# Mutating a nanobody against a phage tail assembly chaperone

The starting design is a nanobody modelled against a helical surface of phage tail assembly chaperone G from Clostridium cadaveris. All structures and binding effects here, however plausible, are computed rather than measured.

Target: MKITINNKEYKSVKMTRKYYKIYMEAFKQLENKEMYEDDDLDLMIKILVKLYDNNFTEDDINNELSVYEIVYNFMMLQENELLELNKKIEKAQKAFQKSKQ

Starting nanobody: QVKLEESGGGSVQTGGSLRLTCAASGRTFRYYNVGWFRQAPGKEREFVSGINTDGGVTGYADSVKGRFTISRDNAKNTVDLQMNSLKPEDTAIYYCAAALLGLDVRDPADIDYWGQGTQVTVSS

Computed backbone of the complex, before any changes:
């Protein structure tokens, strides 16, 4: 997963079980909300900083990203893992089909 | 940012009680697991007690089980450690520590914020 802040590109950490647990605990706090409050955005920001290995700060996000960009990048951490898994499954299925031809 | 400030330390006789309070600044304190650590002179900092974000899960070091009780009040942004039946062995600087939800507050490497510490002295 990649994020651009102040014209610099950063890559998220490998989603190990530890980082997945941190993300999922935060996601559960935000689940079923109709509207995100400032505290919810603050949580998303903390998770983004942690899952990008502290390579940027909360202030960097607060000064450079819109509310939409904060929410989008937080949500895409989960979706990116599902997308990468699906790509790996498709590659394996194609390789398996070729070996049988 | 979260800032942690301990209070309630002091001197007490063996068998006495003290109540430590960890007060936090910041609207996001409720997203942190909180623990108490202590460090006696010449010893390593050790885990004492911890409490998860909503207070539903608590843990204690074997040396304090049954004597200490941890609690939290997210409306007031505080975590308290009630220390009863104090012994001279409980003499130490007590530190409040916070780890983001999902991290292990018992592991010092997972701690995001440390307080400055408060002295507890238990005399014979």

Numbering is sequential along each chain, not by an antibody scheme. In CDR1, R27 and R30 meet the target's acidic patch around D39, Y31 lies against target Q29 and L43, and T28 and Y32 touch target K46. CDR3 supplies three leucines (L100, L101, L103) and two salt bridges, from D110 to target K18 and from D112 to target K50. Each design is compared with its parent, the best design so far.

## Design 1: Y32T and L103G

Y32 rests against target K46 and hydrogen-bonds to it, while L103 covers target I22. The design scores far below the parent and is dropped. It has no reliable binding pose, plausibly because both mutations remove contact surface.

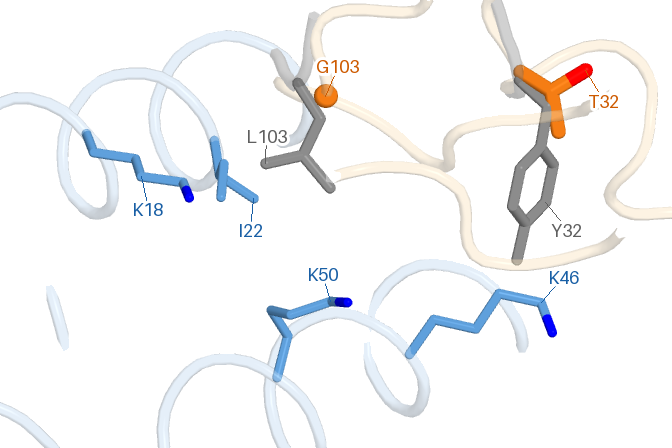
Y32T and L103G on the parent's pose near target K18, I22, K46 and K50, with old side chains gray, new ones orange and target residues blue. Dashes in these pictures mark polar contacts in a single prediction; only those that persist from model to model count as bonds in the text.

## Design 2: T28I and Y113E

T28 touches target D42 and K46, and Y113 in CDR3 grazes target K46 and E58. The pair is predicted to be neutral, so the parent stays. I28 additionally reaches target D39 and L43, while E113 finds no steady partner. Wider contact need not help, though opposing effects could be cancelling.

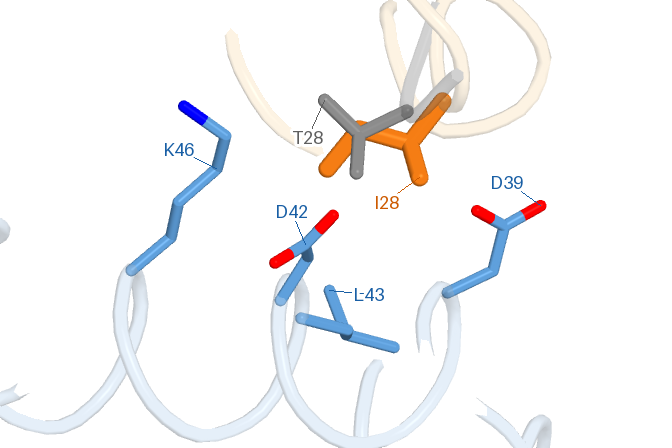
T28I with target D39, D42, L43 and K46.

## Design 3: L103K and D110Y

L103 sits on target I22, and D110 pairs with target K18. This is a much poorer predicted binder, with no dependable placement. A likely cause is charge: the mutations add a cation and remove an anion near target lysines.

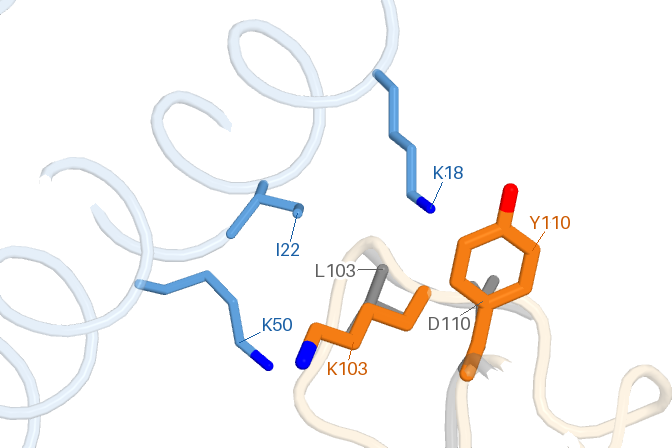
L103K and D110Y on the parent's pose, near target K18, I22 and K50.

## Design 4: R30K and L103F

R30 forms a salt bridge with target D39 but lies near the positive target K33; L103 contacts target I22. The design scores above the parent and replaces it. K30 keeps the bridge without approaching K33, and F103 spans target I22 and K50. Reduced repulsion, the broader aromatic surface, or both may account for the gain.

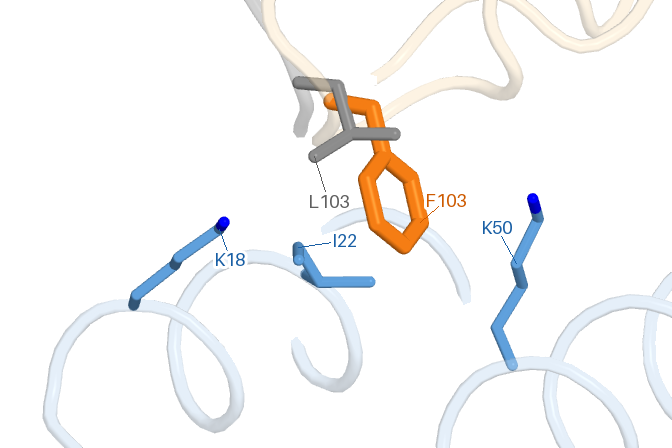
L103F with target K18, I22 and K50.

## Design 5: G102E and F103Y

In CDR3, the G102 backbone hydrogen-bonds to target E25, and F103 covers target I22 and K50. The mutations are predicted to be strongly deleterious. No clear pose emerges. Glutamate may crowd and repel E25, though the added hydroxyl at 103 could also contribute.

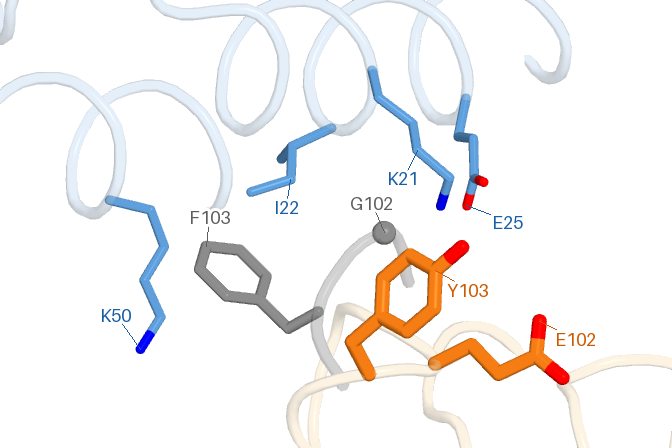
G102E and F103Y on the parent's pose, near target K21, I22, E25 and K50.

## Design 6: T53V and L101I

T53 in CDR2 has no steady target contact, while L101 lies against target E25, A26 and L43. The result is a better predicted binder and becomes the parent. V53 also lacks a steady partner, and I101 trades L43 for target Q29. The branched isoleucine may fit this helix better, but the contacts do not clearly explain the gain.

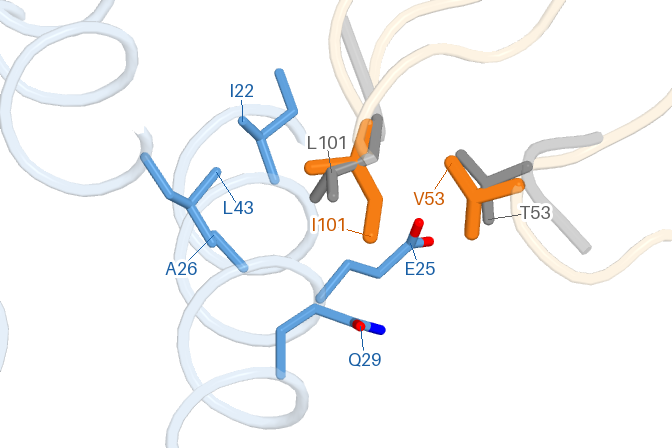
L101I and T53V with target I22, E25, A26, Q29 and L43.

## Design 7: L100Q and G102W

L100 leans on target K46 and I47, and G102 makes its backbone bond to target E25. The design falls far below the parent and cannot be placed reliably. Glutamine probably suits the nonpolar I47 contact poorly, and tryptophan may not fit where glycine sits.

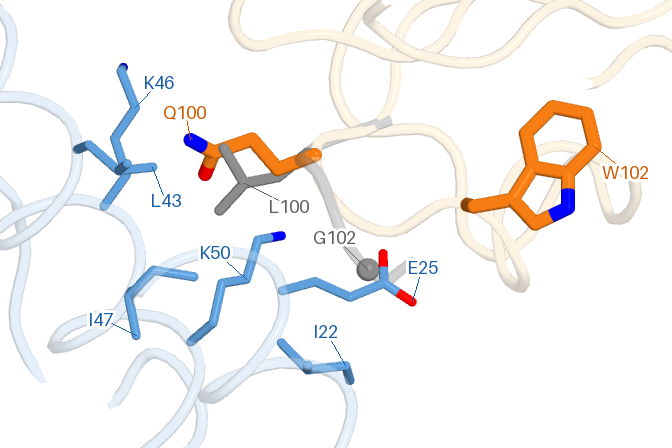
L100Q and G102W on the parent's pose, near target I22, E25, K46 and I47.

## Design 8: Y31F and D110E

Y31 contacts target Q29, D39 and L43; in this parent, D110 has no steady partner. The pair is predicted to be beneficial and is carried forward. F31 keeps the same neighbours, and E110 restores the salt bridge to target K18. Glutamate's longer reach is a plausible reason, although removing the hydroxyl may also help.

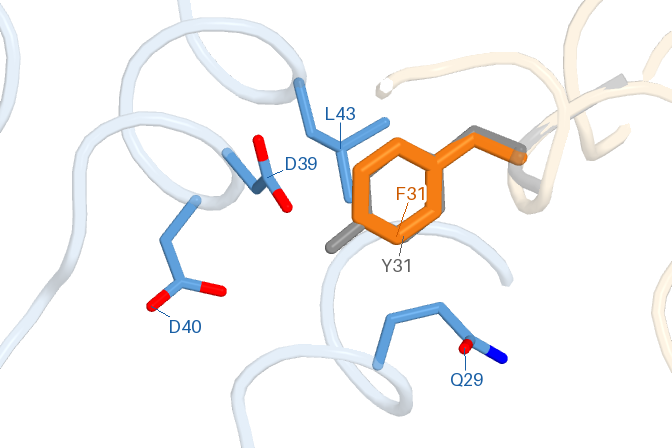
Y31F with target Q29, D39, D40 and L43.

## Design 9: R27Q and K30G

R27 forms salt bridges with target D39 and D42, and K30 with D39. The design scores far below the parent. Q27 hydrogen-bonds to target K46 instead, G30 loses contact, and binder T28 leaves D42 and K46. The acidic patch appears to need positive partners.

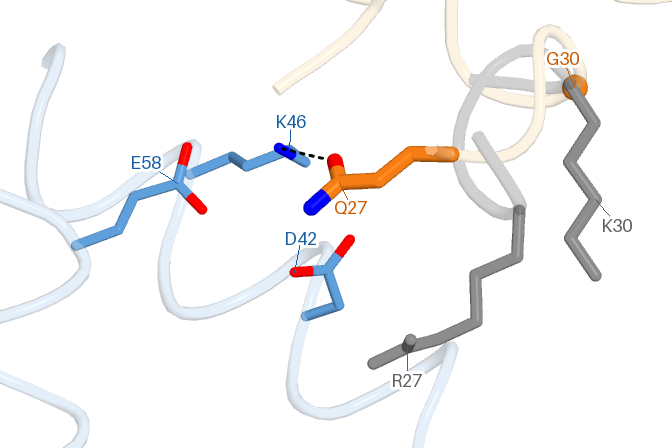
R27Q and K30G near target D42, K46 and E58, with the parent laid onto the new pose.

## Design 10: R27Y and F103E

R27 pairs with target D39 and D42, while F103 rests on target I22 and K50. A much poorer predicted binder results. Y27 lies against target D42 and K46, which binder T28 no longer touches. E103 keeps both neighbours and gains a salt bridge to K50, apparently too little to offset losing the arginine bridges and the ring at 103.

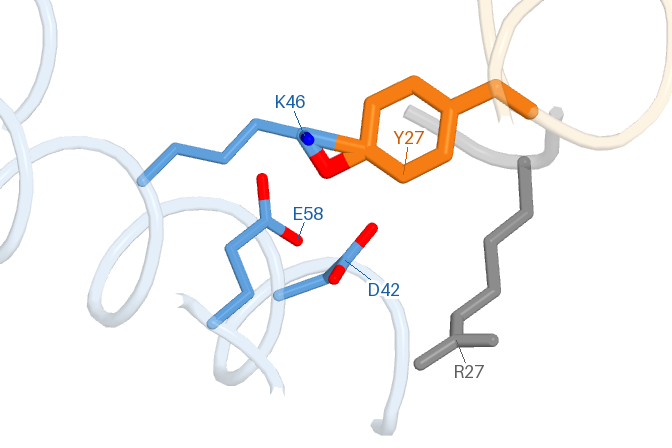
R27Y near target D42, K46 and E58, with the parent laid onto the new pose.

## Design 11: V53I and G102E

V53 only brushes target Q29, as G102 now does target I22 and E25. The predicted effect is strongly deleterious, and the pose is uncertain. G102E is shared with design 5, which points to crowding or repulsion near E25 without isolating it.

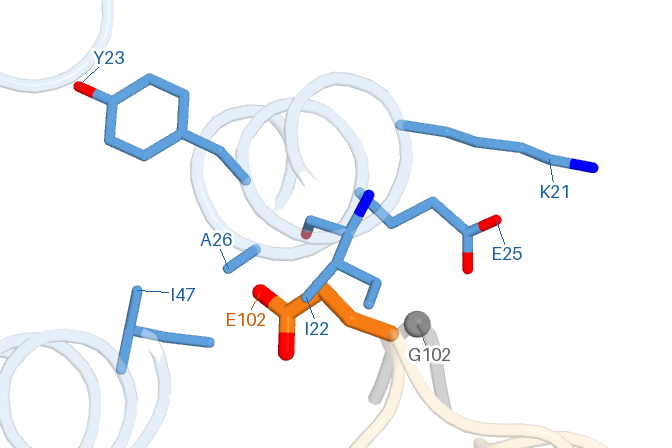
G102E on the parent's pose, near target I22, E25 and A26.

## Design 12: F31Y and Y32K

F31 touches target Q29, D39 and L43, and Y32 engages target K46. The design scores far below the parent, with no trustworthy pose. Earlier parents accommodate Y31, so suspicion falls more on K32, which puts a positive charge beside K46.

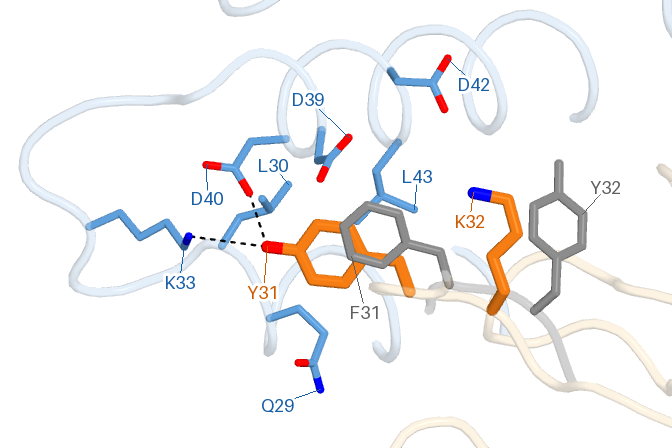
F31Y and Y32K with target Q29, D39, D42 and L43.

## Design 13: F31M and F103W

F31 lies against target Q29, D39 and L43, and F103 against target I22 and K50. Replacing both is predicted to be highly deleterious. Without a settled pose, contacts cannot explain why; methionine may lack a useful flat face, or tryptophan may be too large.

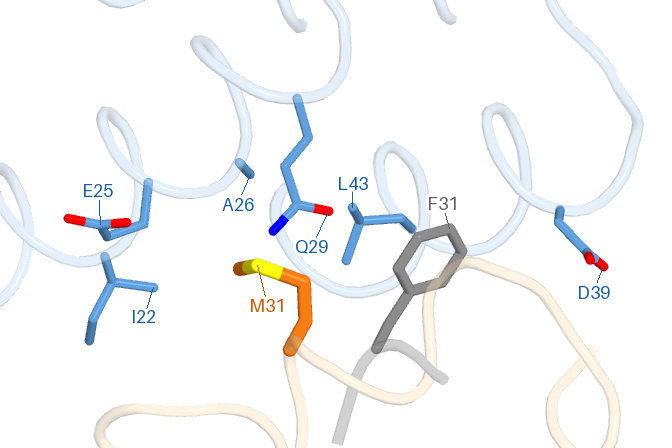
F31M with target Q29, D39 and L43.

## Design 14: F31Y and L100M

F31 meets target Q29, D39 and L43, while L100 meets target K46 and I47. This is a far poorer predicted binder. Y31 adds a hydrogen bond to target D40, and M100 adds contact with L43. However, binder K30 loses its D39 bridge and nears target K33, and binder T28 loses its contacts. The local gains seem to come at the cost of unsettling CDR1.

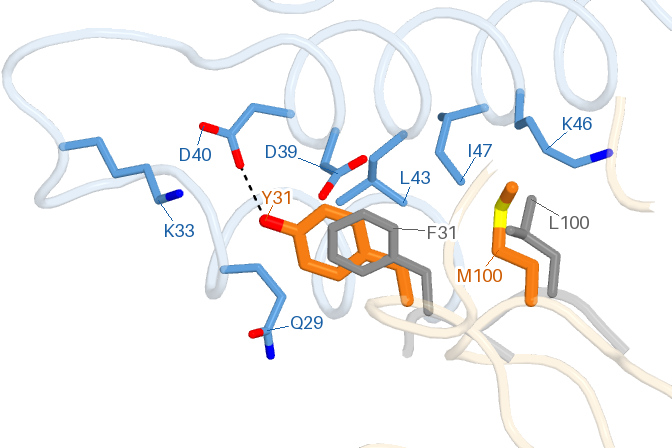
F31Y and L100M with target K33, D39, D40, L43, K46 and I47.

## Design 15: F31I and D112S

F31 covers target Q29, D39 and L43, and D112 pairs with target K50. The design lands far below the parent and has no well-defined pose. Losing the ring, the salt bridge, or both could be responsible.

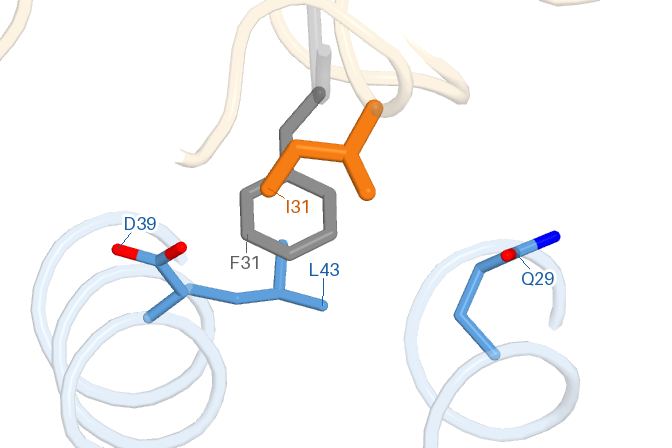
F31I with target Q29, D39 and L43.

## Design 16: R27Y and D112Y

R27 bridges to target D39 and D42, and D112 to target K50. The two tyrosines are predicted to be strongly deleterious. Placement becomes unreliable, probably because charge pairing is removed from both loops at once.

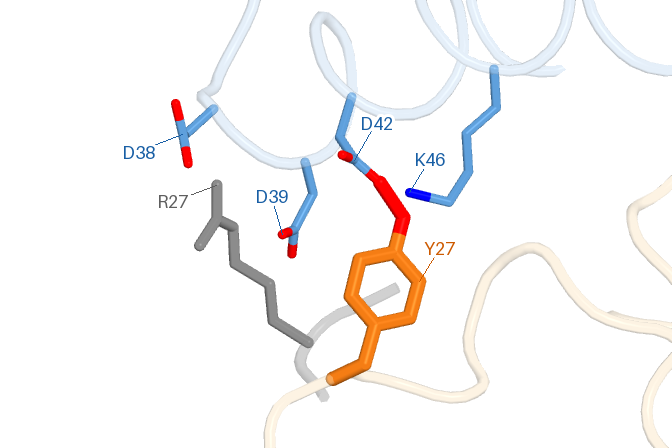
R27Y with target D38, D39, D42 and K46.

## Design 17: K30R and D112N

K30 pairs with target D39, and D112 with target K50. The design scores far below the parent. R30 keeps its bridge but again sits near target K33, and N112 only grazes K50. Binder R27 gains a bridge to target D38, while binder Y32 loses its hydrogen bond to target K46. Even conservative mutations appear costly when they move or remove a charge.

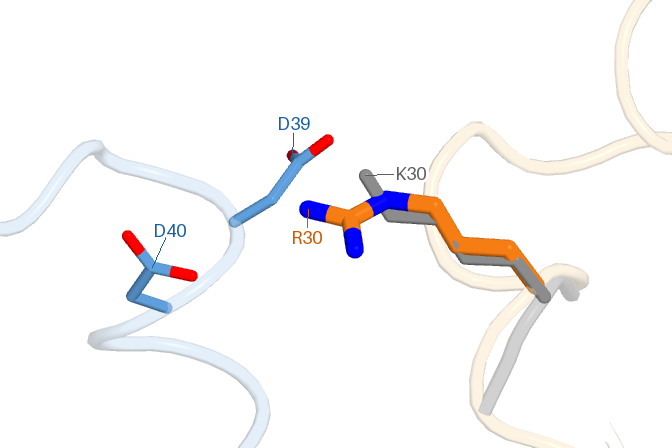
K30R with target D39 and D40.

## The resulting nanobody and the target's preferences

Design 8 is the best overall and a far better predicted binder than the start, with a confidently modelled interface. It carries R30K, Y31F, T53V, L101I, L103F and D110E.

Final nanobody: QVKLEESGGGSVQTGGSLRLTCAASGRTFKFYNVGWFRQAPGKEREFVSGINVDGGVTGYADSVKGRFTISRDNAKNTVDLQMNSLKPEDTAIYYCAAALIGFDVRDPAEIDYWGQGTQVTVSS

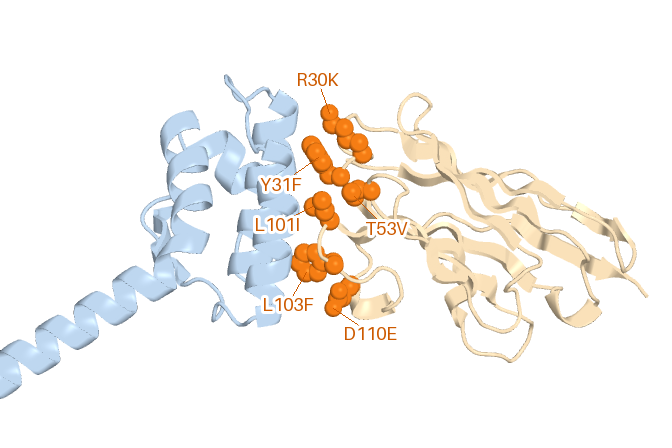
The final complex, with the target pale blue, the binder pale orange and mutated side chains as orange spheres.

Because mutations come in pairs, preferences at single positions are inferences. The predictions favor complementary charges: R27 and K30 against target D39, with R27 also reaching D42, and E110 and D112 against target K18 and K50.

They also favor closely fitted nonpolar side chains: F31 on target Q29 and L43, L100 on target K46 and I47, I101 around target A26, and F103 on target I22 and K50. T28 and Y32 hold target K46, and position 102 seems best left as glycine.

The predictions argue against removing the paired charges, adding bulk or charge at 102, placing lysine at 32 or 103, and gaining one contact at the expense of CDR1's fit to the acidic patch.